User: The target is UPF0102 protein COT97_00135 from Candidatus Falkowbacteria.

Target sequence: MSNIKKKIGNWGEENAARFLINRGYAIVQKNYHSRYGEIDIICTKDDELIFVEVKTRRQGGLGSGEESVDYKKRQKIRLTIEDYLQKHETKGFPQFDVIVIELNGVKQKINHYRSVEI

Starting minibinder: NEEEENEEENEEMRLLIELVVAELIGIVNYEGGEGIEEKFNDFLEDLKKVVGEGKAERIVSSLKRLRKEDRKELEKVASIIIDALYDKADALQ

Reply: All structures and binding effects here are computed predictions, not measurements.

User: Does swapping binder Asn29 to Ala and Ala78 to Trp leave the target bound more firmly?

Reply: No, far less firmly, by prediction. In the starting design, our parent, Asn29 hydrogen-bonds to the backbone of target Val106 and touches target Gln108, while Ala78 only grazes Val106. Alanine cannot make that side-chain bond, and tryptophan may crowd the loop, but the candidate has no reliable pose to show which matters.

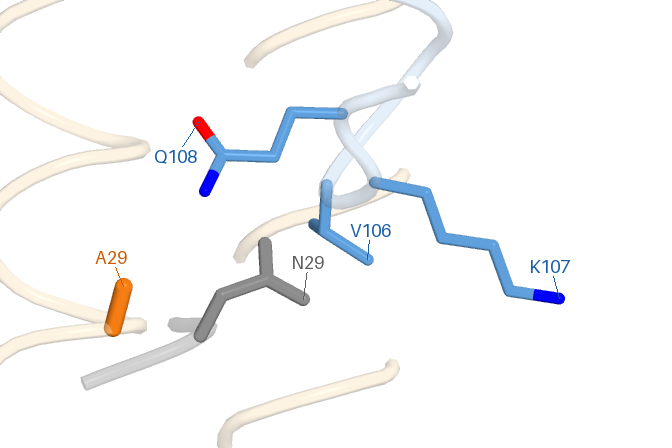
Asn29 to Ala near target Val106, Lys107 and Gln108, with the old side chain gray, the new one orange and target residues blue. Here and below, any dashes link polar atoms that lie close in one sampled model; the text goes by what most predictions agree on, which may be fewer bonds.

User: Is the candidate with Leu19 to Val and Tyr30 to Trp a better binder than the parent?

Reply: No, it is predicted to be much poorer. Binder Leu19 spans Ile4, Lys7 and Ile8 on a target helix. The shorter valine misses Ile8, and binder Leu16 loses Ile4. Trp30 keeps tyrosine's contact with target Arg18, and binder Glu31 gains a backbone hydrogen bond there. Thinner hydrophobic packing may explain the loss, though neither swap is isolated.

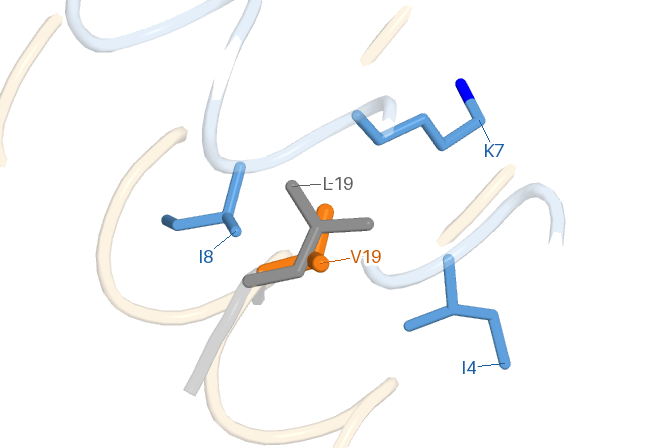
Leu19 to Val beside target Ile4, Lys7 and Ile8.

User: Ile25 to Leu with Ile82 to His: keep, cut or indifferent?

Reply: Cut; predicted binding worsens. Binder Ile25 covers target Leu103, Gly105 and Val106, whereas leucine reaches only Val106. His82 trades isoleucine's contact with Val106 for contact and a backbone hydrogen bond with Gly105. Binder Asn29 and Tyr30 also lose their contacts, and the new polar bond apparently cannot compensate.

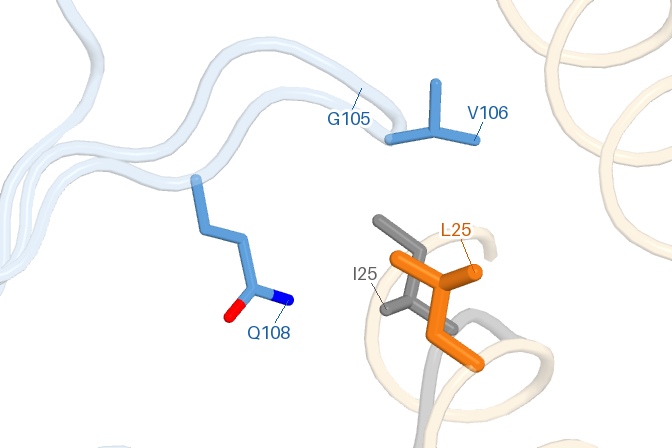
Ile25 to Leu near target Gly105, Val106 and Gln108, with the old binder overlaid on the new pose.

User: Is Ile25 to Val with Asp42 to Glu a gain-of-binding candidate?

Reply: Yes, it gains predicted binding and becomes the parent. Binder Val25 keeps only target Val106, while binder Ile82 adds target Gly105. Asn29 retains its hydrogen bond but leaves target Gln108, and Tyr30 leaves target Arg18. Neither residue at binder position 42 makes lasting contact. Valine may let the loop settle against Ile82, but the contacts do not clearly explain the gain.

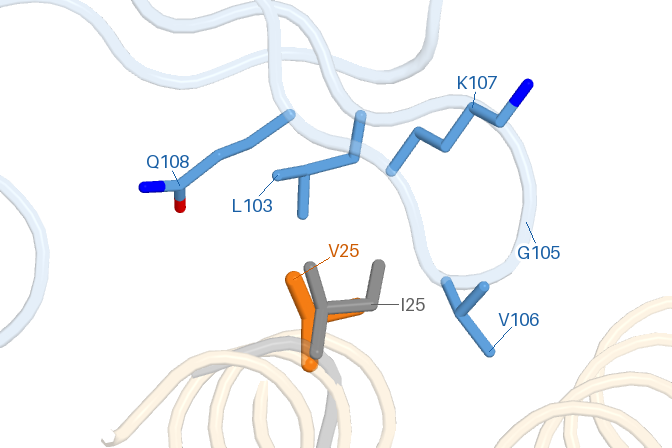
Ile25 to Val beside target Leu103, Gly105, Val106, Lys107 and Gln108.

User: Does Leu16 to Ala with Ile82 to Met improve binding, or is it a liability?

Reply: It is a predicted liability. Binder Leu16 rests on target Ile4, which alanine hardly reaches. Met82 touches target Gly105 and Val106 as isoleucine does. Despite small gains elsewhere, binder Glu12 loses Ile4, and binder Tyr86 and Asp90 both lose target Arg58. Reduced cover on Ile4 and Arg58 is a plausible cause.

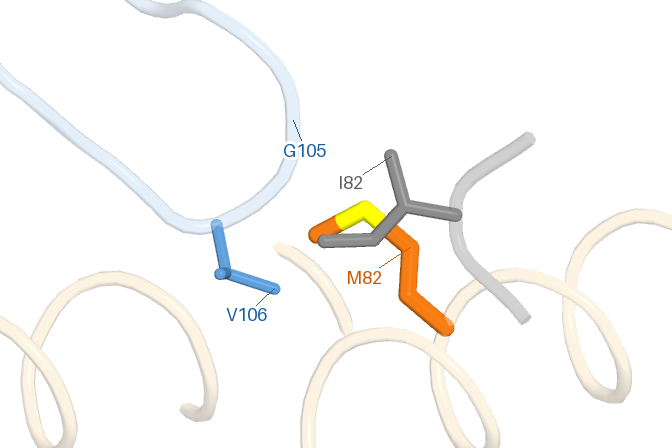
Ile82 to Met beside target Gly105 and Val106.

User: How do Leu16 to Val and Asp90 to Ser affect the thermodynamic favourability of binding?

Reply: It is essentially unaffected in the prediction, so the parent stays. Binder Val16 still meets target Ile4, as Leu15 now does, while Glu12 lets go. Ser90 gives up aspartate's salt bridge to target Arg58. That bridge seems dispensable here, unless new contacts, including binder Glu18 with target Ile8, offset it.

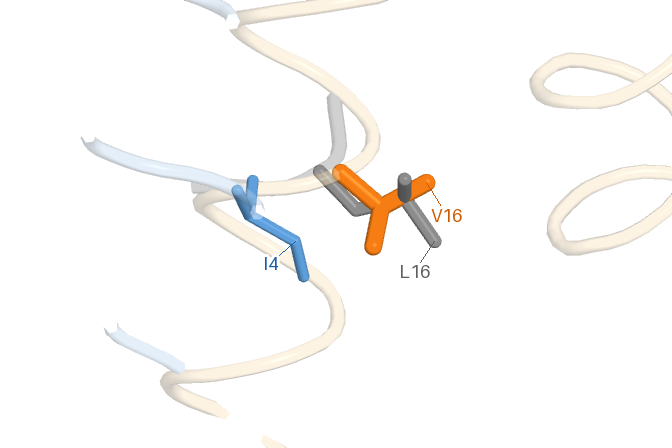
Leu16 to Val beside target Ile4.

User: Do Leu16 to Val and Ala22 to Trp hold the target more firmly than the parent does?

Reply: No, the predicted hold is far weaker. Binder Val16 keeps target Ile4. Ala22 sits against target Trp11 and hydrogen-bonds to it through its own backbone. Trp22 retains both interactions and also reaches target Ile8, Thr56, Arg57, Ile101 and Leu103. Since Val16 is tolerated in the previous candidate, I suspect tryptophan is too bulky, despite its extra contacts.

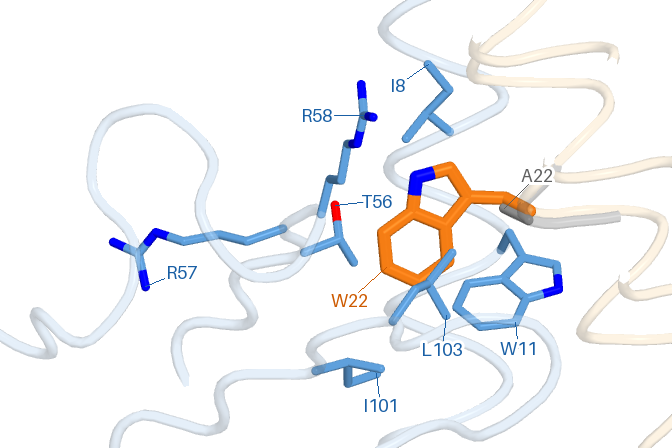
Ala22 to Trp among target Ile8, Trp11, Thr56, Arg57, Arg58, Ile101 and Leu103.

User: Do Ala22 to Val and Glu23 to Phe make a better binder?

Reply: No, it is predicted to be on par with the parent, which stays. Binder Val22 preserves alanine's contact and backbone bond with target Trp11. Glu23 only brushes target Lys7 and Trp11, whereas Phe23 lies against Trp11. That gain may be offset as binder Lys39 loses its salt bridge to target Glu14 and binder Glu12 leaves target Ile4.

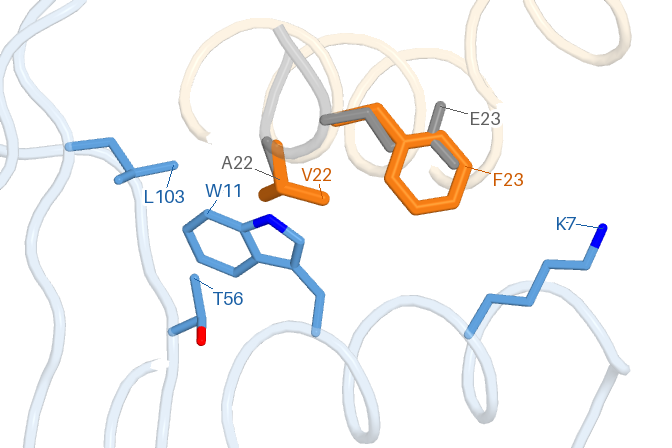
Ala22 to Val and Glu23 to Phe near target Lys7, Trp11, Thr56 and Leu103.

User: What is your call on Leu15 to Val with Ala78 to Trp?

Reply: Cut; predicted binding worsens sharply. Binder Leu15 touches target Lys5, and valine adds Met1 and Ile4. Trp78 presses against target Val106, which alanine only skims. The binder's Glu12 contact and Lys39 salt bridge disappear. Both candidates carrying Trp78 fare badly, suggesting too little room by the loop, though each has another swap.

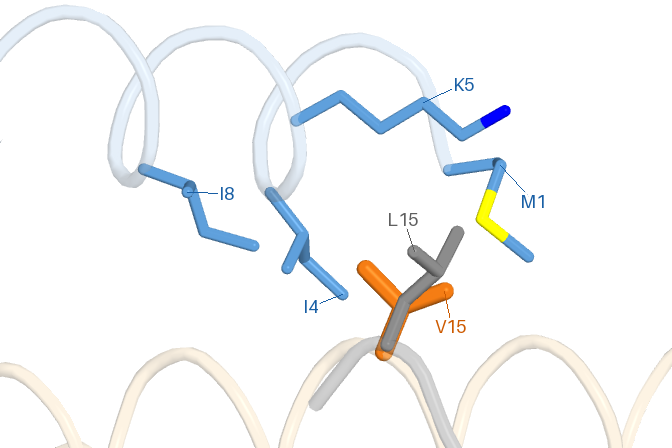
Leu15 to Val beside target Met1, Ile4, Lys5 and Ile8.

User: Should Ala22 to Gly with Glu75 to Asn count as a gain of binding?

Reply: No, the predicted loss is large. Binder Gly22 keeps the backbone bond to target Trp11 but lacks alanine's methyl group to lean on the ring. Glycine also tends to destabilize helices. Binder position 75 has only glancing contact with target Val106 either way, so glycine is the likelier cause, although the lost charge could contribute.

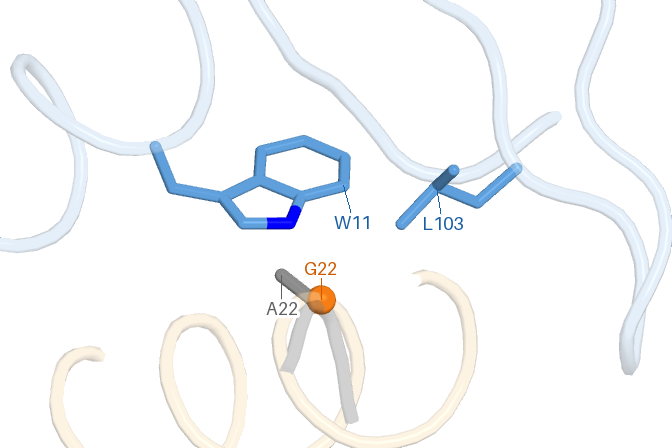
Ala22 to Gly near target Trp11 and Leu103.

User: Are Leu16 to Phe and Glu18 to Arg an improvement or a liability?

Reply: A liability, according to the prediction. Binder Phe16 keeps leucine's contact with target Ile4, and Arg18 lies against target Ile8, which glutamate scarcely meets. Binder Asp90 loses its bridge to target Arg58. The contacts explain little, but arginine may be unwelcome beside a surface already rich in lysine and arginine.

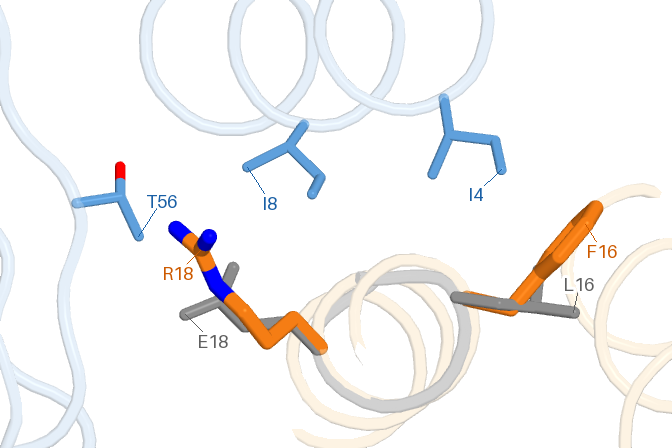
Leu16 to Phe and Glu18 to Arg near target Ile4, Ile8 and Thr56.

User: Does binding become more or less favourable with Ile82 to Tyr and Tyr86 to Asp?

Reply: Its computed favourability goes down. Binder Tyr82 still touches target Gly105 and Val106. Asp86, however, loses tyrosine's contact with target Arg58 without forming a salt bridge, and binder Asp90 loses its own. This suggests Arg58 is better served by a ring at position 86 than by a short acid, although Tyr82 may share the cost.

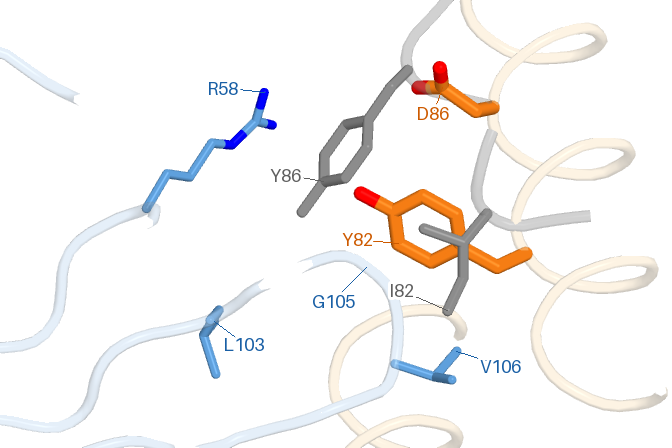
Ile82 to Tyr and Tyr86 to Asp near target Arg58, Leu103, Gly105 and Val106.

User: Is the target bound more firmly with Ile82 to Thr and Asp90 to Glu?

Reply: No, much less firmly in the model. Binder Thr82 keeps target Gly105 but loses isoleucine's contact with Val106, while Glu90 preserves the bridge to target Arg58. A smaller, polar residue probably covers the loop poorly, but the longer acid could also matter.

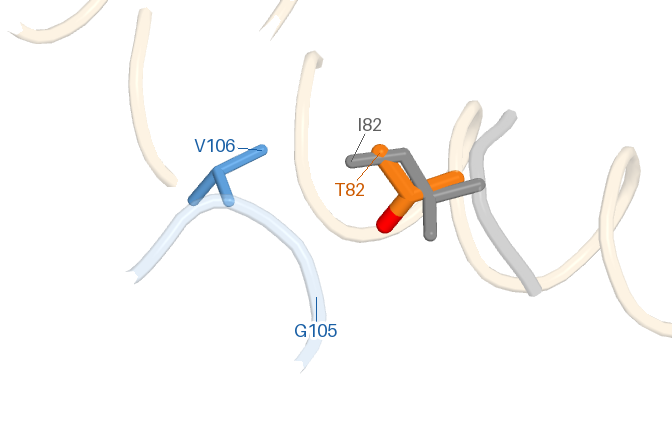
Ile82 to Thr beside target Gly105 and Val106.

User: Is the version with Leu47 to Phe and Tyr86 to Trp a better binder than the parent?

Reply: Yes, it is the better predicted binder and becomes the parent. Binder Trp86 lies against target Arg58 as tyrosine does, and binder Glu18 gains target Ile8. The broader ring may suit arginine's flat, charged end. Position 47, in the binder's second helix, has no lasting target contact before or after, though phenylalanine could help within the fold. The credit belongs to the pair.

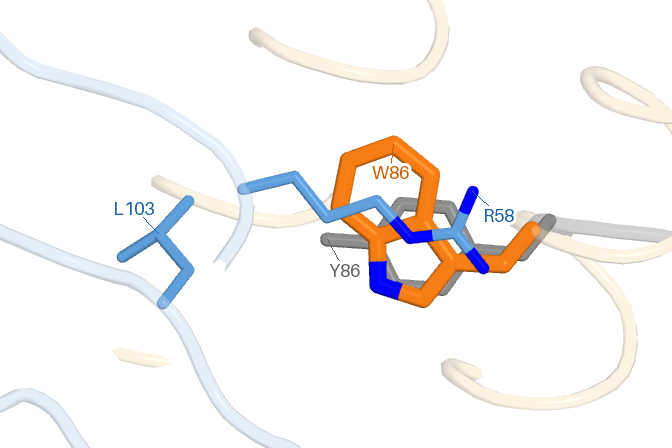
Tyr86 to Trp near target Arg58 and Leu103.

User: Keep, cut or indifferent on Leu16 to Tyr with Glu23 to Ile?

Reply: Cut; predicted binding falls steeply. In the parent, binder Leu16 meets target Ile4, and Glu23 skims target Lys7 and Trp11. The candidate has no dependable pose, so its contacts cannot explain the result. Both candidates with a ring at position 16 lose ground, hinting that an aliphatic side chain fits better.

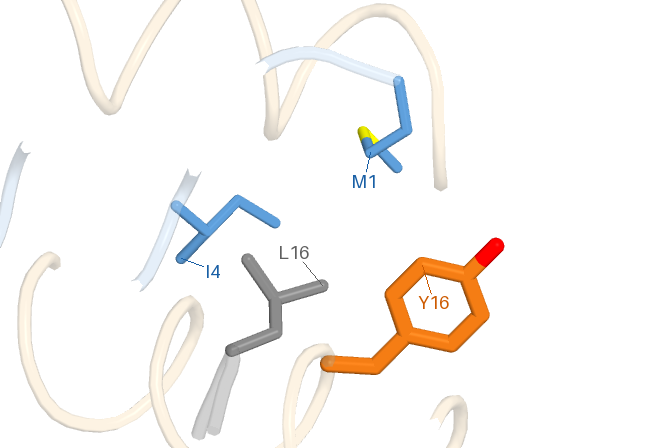
Leu16 to Tyr near target Met1 and Ile4.

User: Does Val28 to Glu with Asp90 to Ser gain binding?

Reply: No, it loses heavily in the prediction, and its pose is also uncertain. In the parent, binder Val28 lightly touches target Val106 and Asp90 pairs with target Arg58. Ser90 is tolerated in an earlier candidate, so suspicion falls on Glu28, which may put a charge against the hydrophobic loop or disturb the binder's fold.

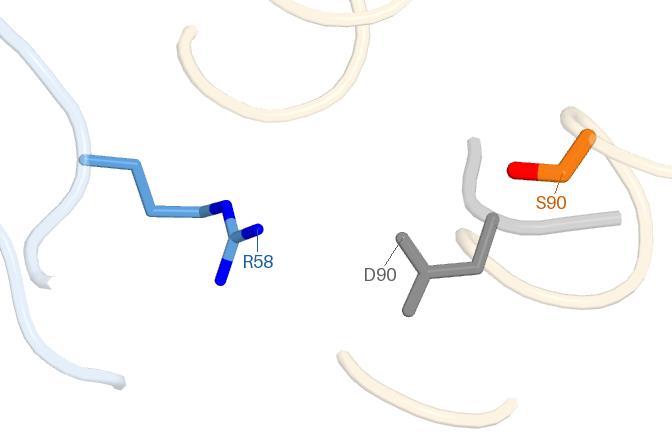
Asp90 to Ser near target Arg58.

User: Do Leu19 to Gln and Ala22 to Met help binding or harm it?

Reply: They are a large predicted liability. Binder Gln19 keeps target Lys7 and Ile8 but loses Ile4. Met22 reaches target Ile8 and Thr56, giving up alanine's contact and backbone bond with Trp11. Binder Leu15 and Glu18 lose their contacts too. A polar residue on the hydrophobic patch and a long one beside Trp11 may together unseat the helix.

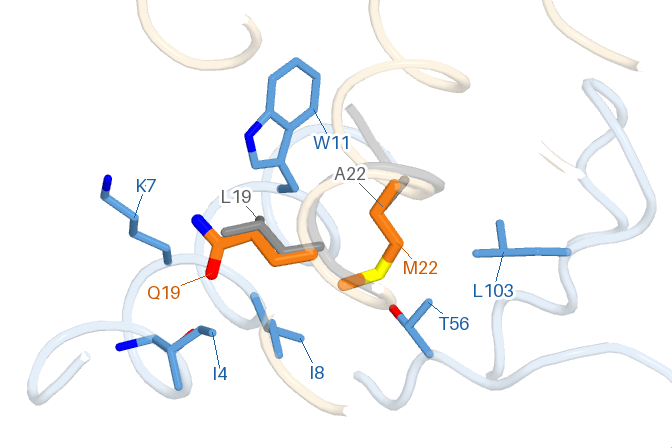
Leu19 to Gln and Ala22 to Met among target Ile4, Lys7, Ile8, Trp11, Thr56 and Leu103.

User: What happens to the favourability of binding with Glu23 to Phe and Asp90 to Glu?

Reply: It goes down sharply in the prediction. Binder Phe23 turns a faint contact with target Trp11 into a fuller one, Glu90 retains the bridge to target Arg58, and binder Val28 gains target Val106. These contacts do not explain the drop. Phe23 appears earlier in a neutral candidate, whereas both Glu90 candidates do badly, which tentatively implicates the longer acid.

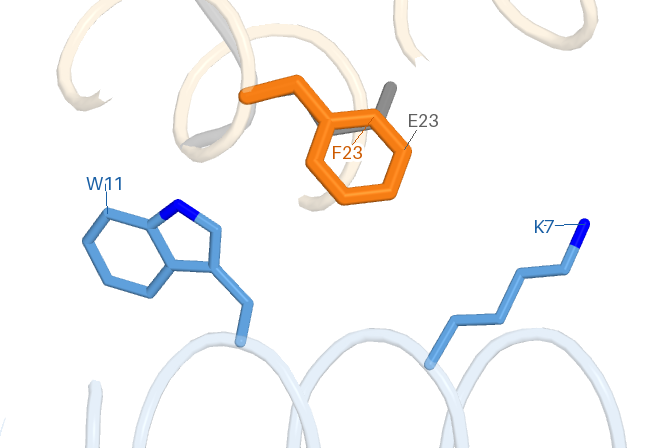
Glu23 to Phe beside target Lys7 and Trp11.

User: Do Glu12 to Leu and Leu19 to Val give a firmer hold on the target?

Reply: No, a far weaker one is predicted. Binder Glu12 rests against target Ile4, while Leu12 only grazes Ile4 and Met1. Val19 keeps target Lys7 and Ile8 but loses Ile4, and binder Leu15 leaves Met1. New contacts with target Val106 and Arg57 apparently cannot compensate. As in the other Val19 candidate, valine seems too short to span the patch.

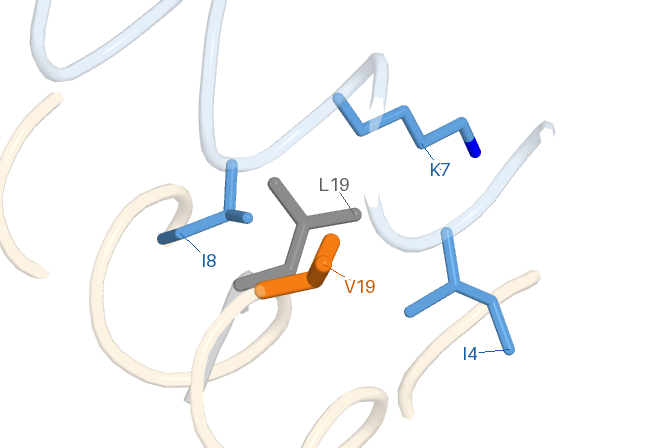
Leu19 to Val beside target Ile4, Lys7 and Ile8.

User: Which design is best overall?

Reply: The current parent, carrying Ile25 to Val, Asp42 to Glu, Leu47 to Phe and Tyr86 to Trp. It is predicted to bind far better than the starting design, with a confidently modelled interface.

Its sequence is: NEEEENEEENEEMRLLIELVVAELVGIVNYEGGEGIEEKFNEFLEDFKKVVGEGKAERIVSSLKRLRKEDRKELEKVASIIIDALWDKADALQ

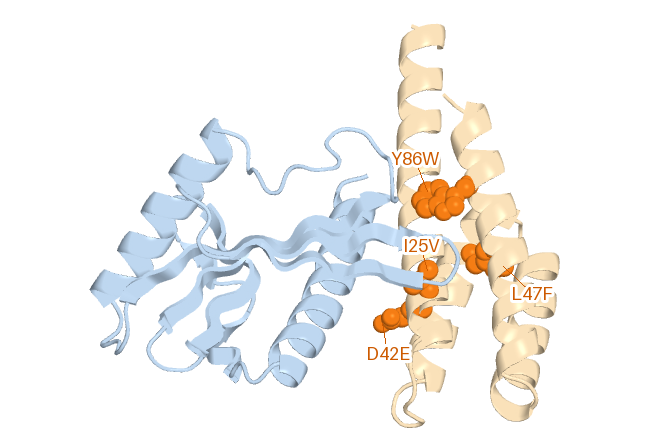
The whole final complex, with the target pale blue, the binder pale orange and side chains that differ from the start as orange spheres.

User: What does this target want from a binder?

Reply: The predictions favor a close, mostly hydrophobic fit, though paired swaps make each position's role an inference. Against target Ile4, Lys5, Lys7 and Ile8, they favor leucines at binder positions 15, 16 and 19. Valine is tolerated at 16, but every replacement at 19 accompanies a large loss. Binder Asp46 adds a salt bridge to Lys7. Beside target Trp11, binder position 22 suits a small side chain, alanine or possibly valine, that preserves packing and the backbone hydrogen bond.

At the target's Gly105 and Val106 loop, the predictions favor binder Val25 and Ile82, with Asn29 bonding to the loop's backbone. At target Arg58, they favor an aromatic ring at binder position 86, tryptophan in the best design. Binder Asp90 supplies a salt bridge there but appears less essential.

On the binder, they argue against glycine or bulky residues at 22, alanine or rings at 16, tryptophan at 78, replacing Ile82, and glutamate at 28 or 90. Extra contacts alone do not reliably improve predicted binding to this target.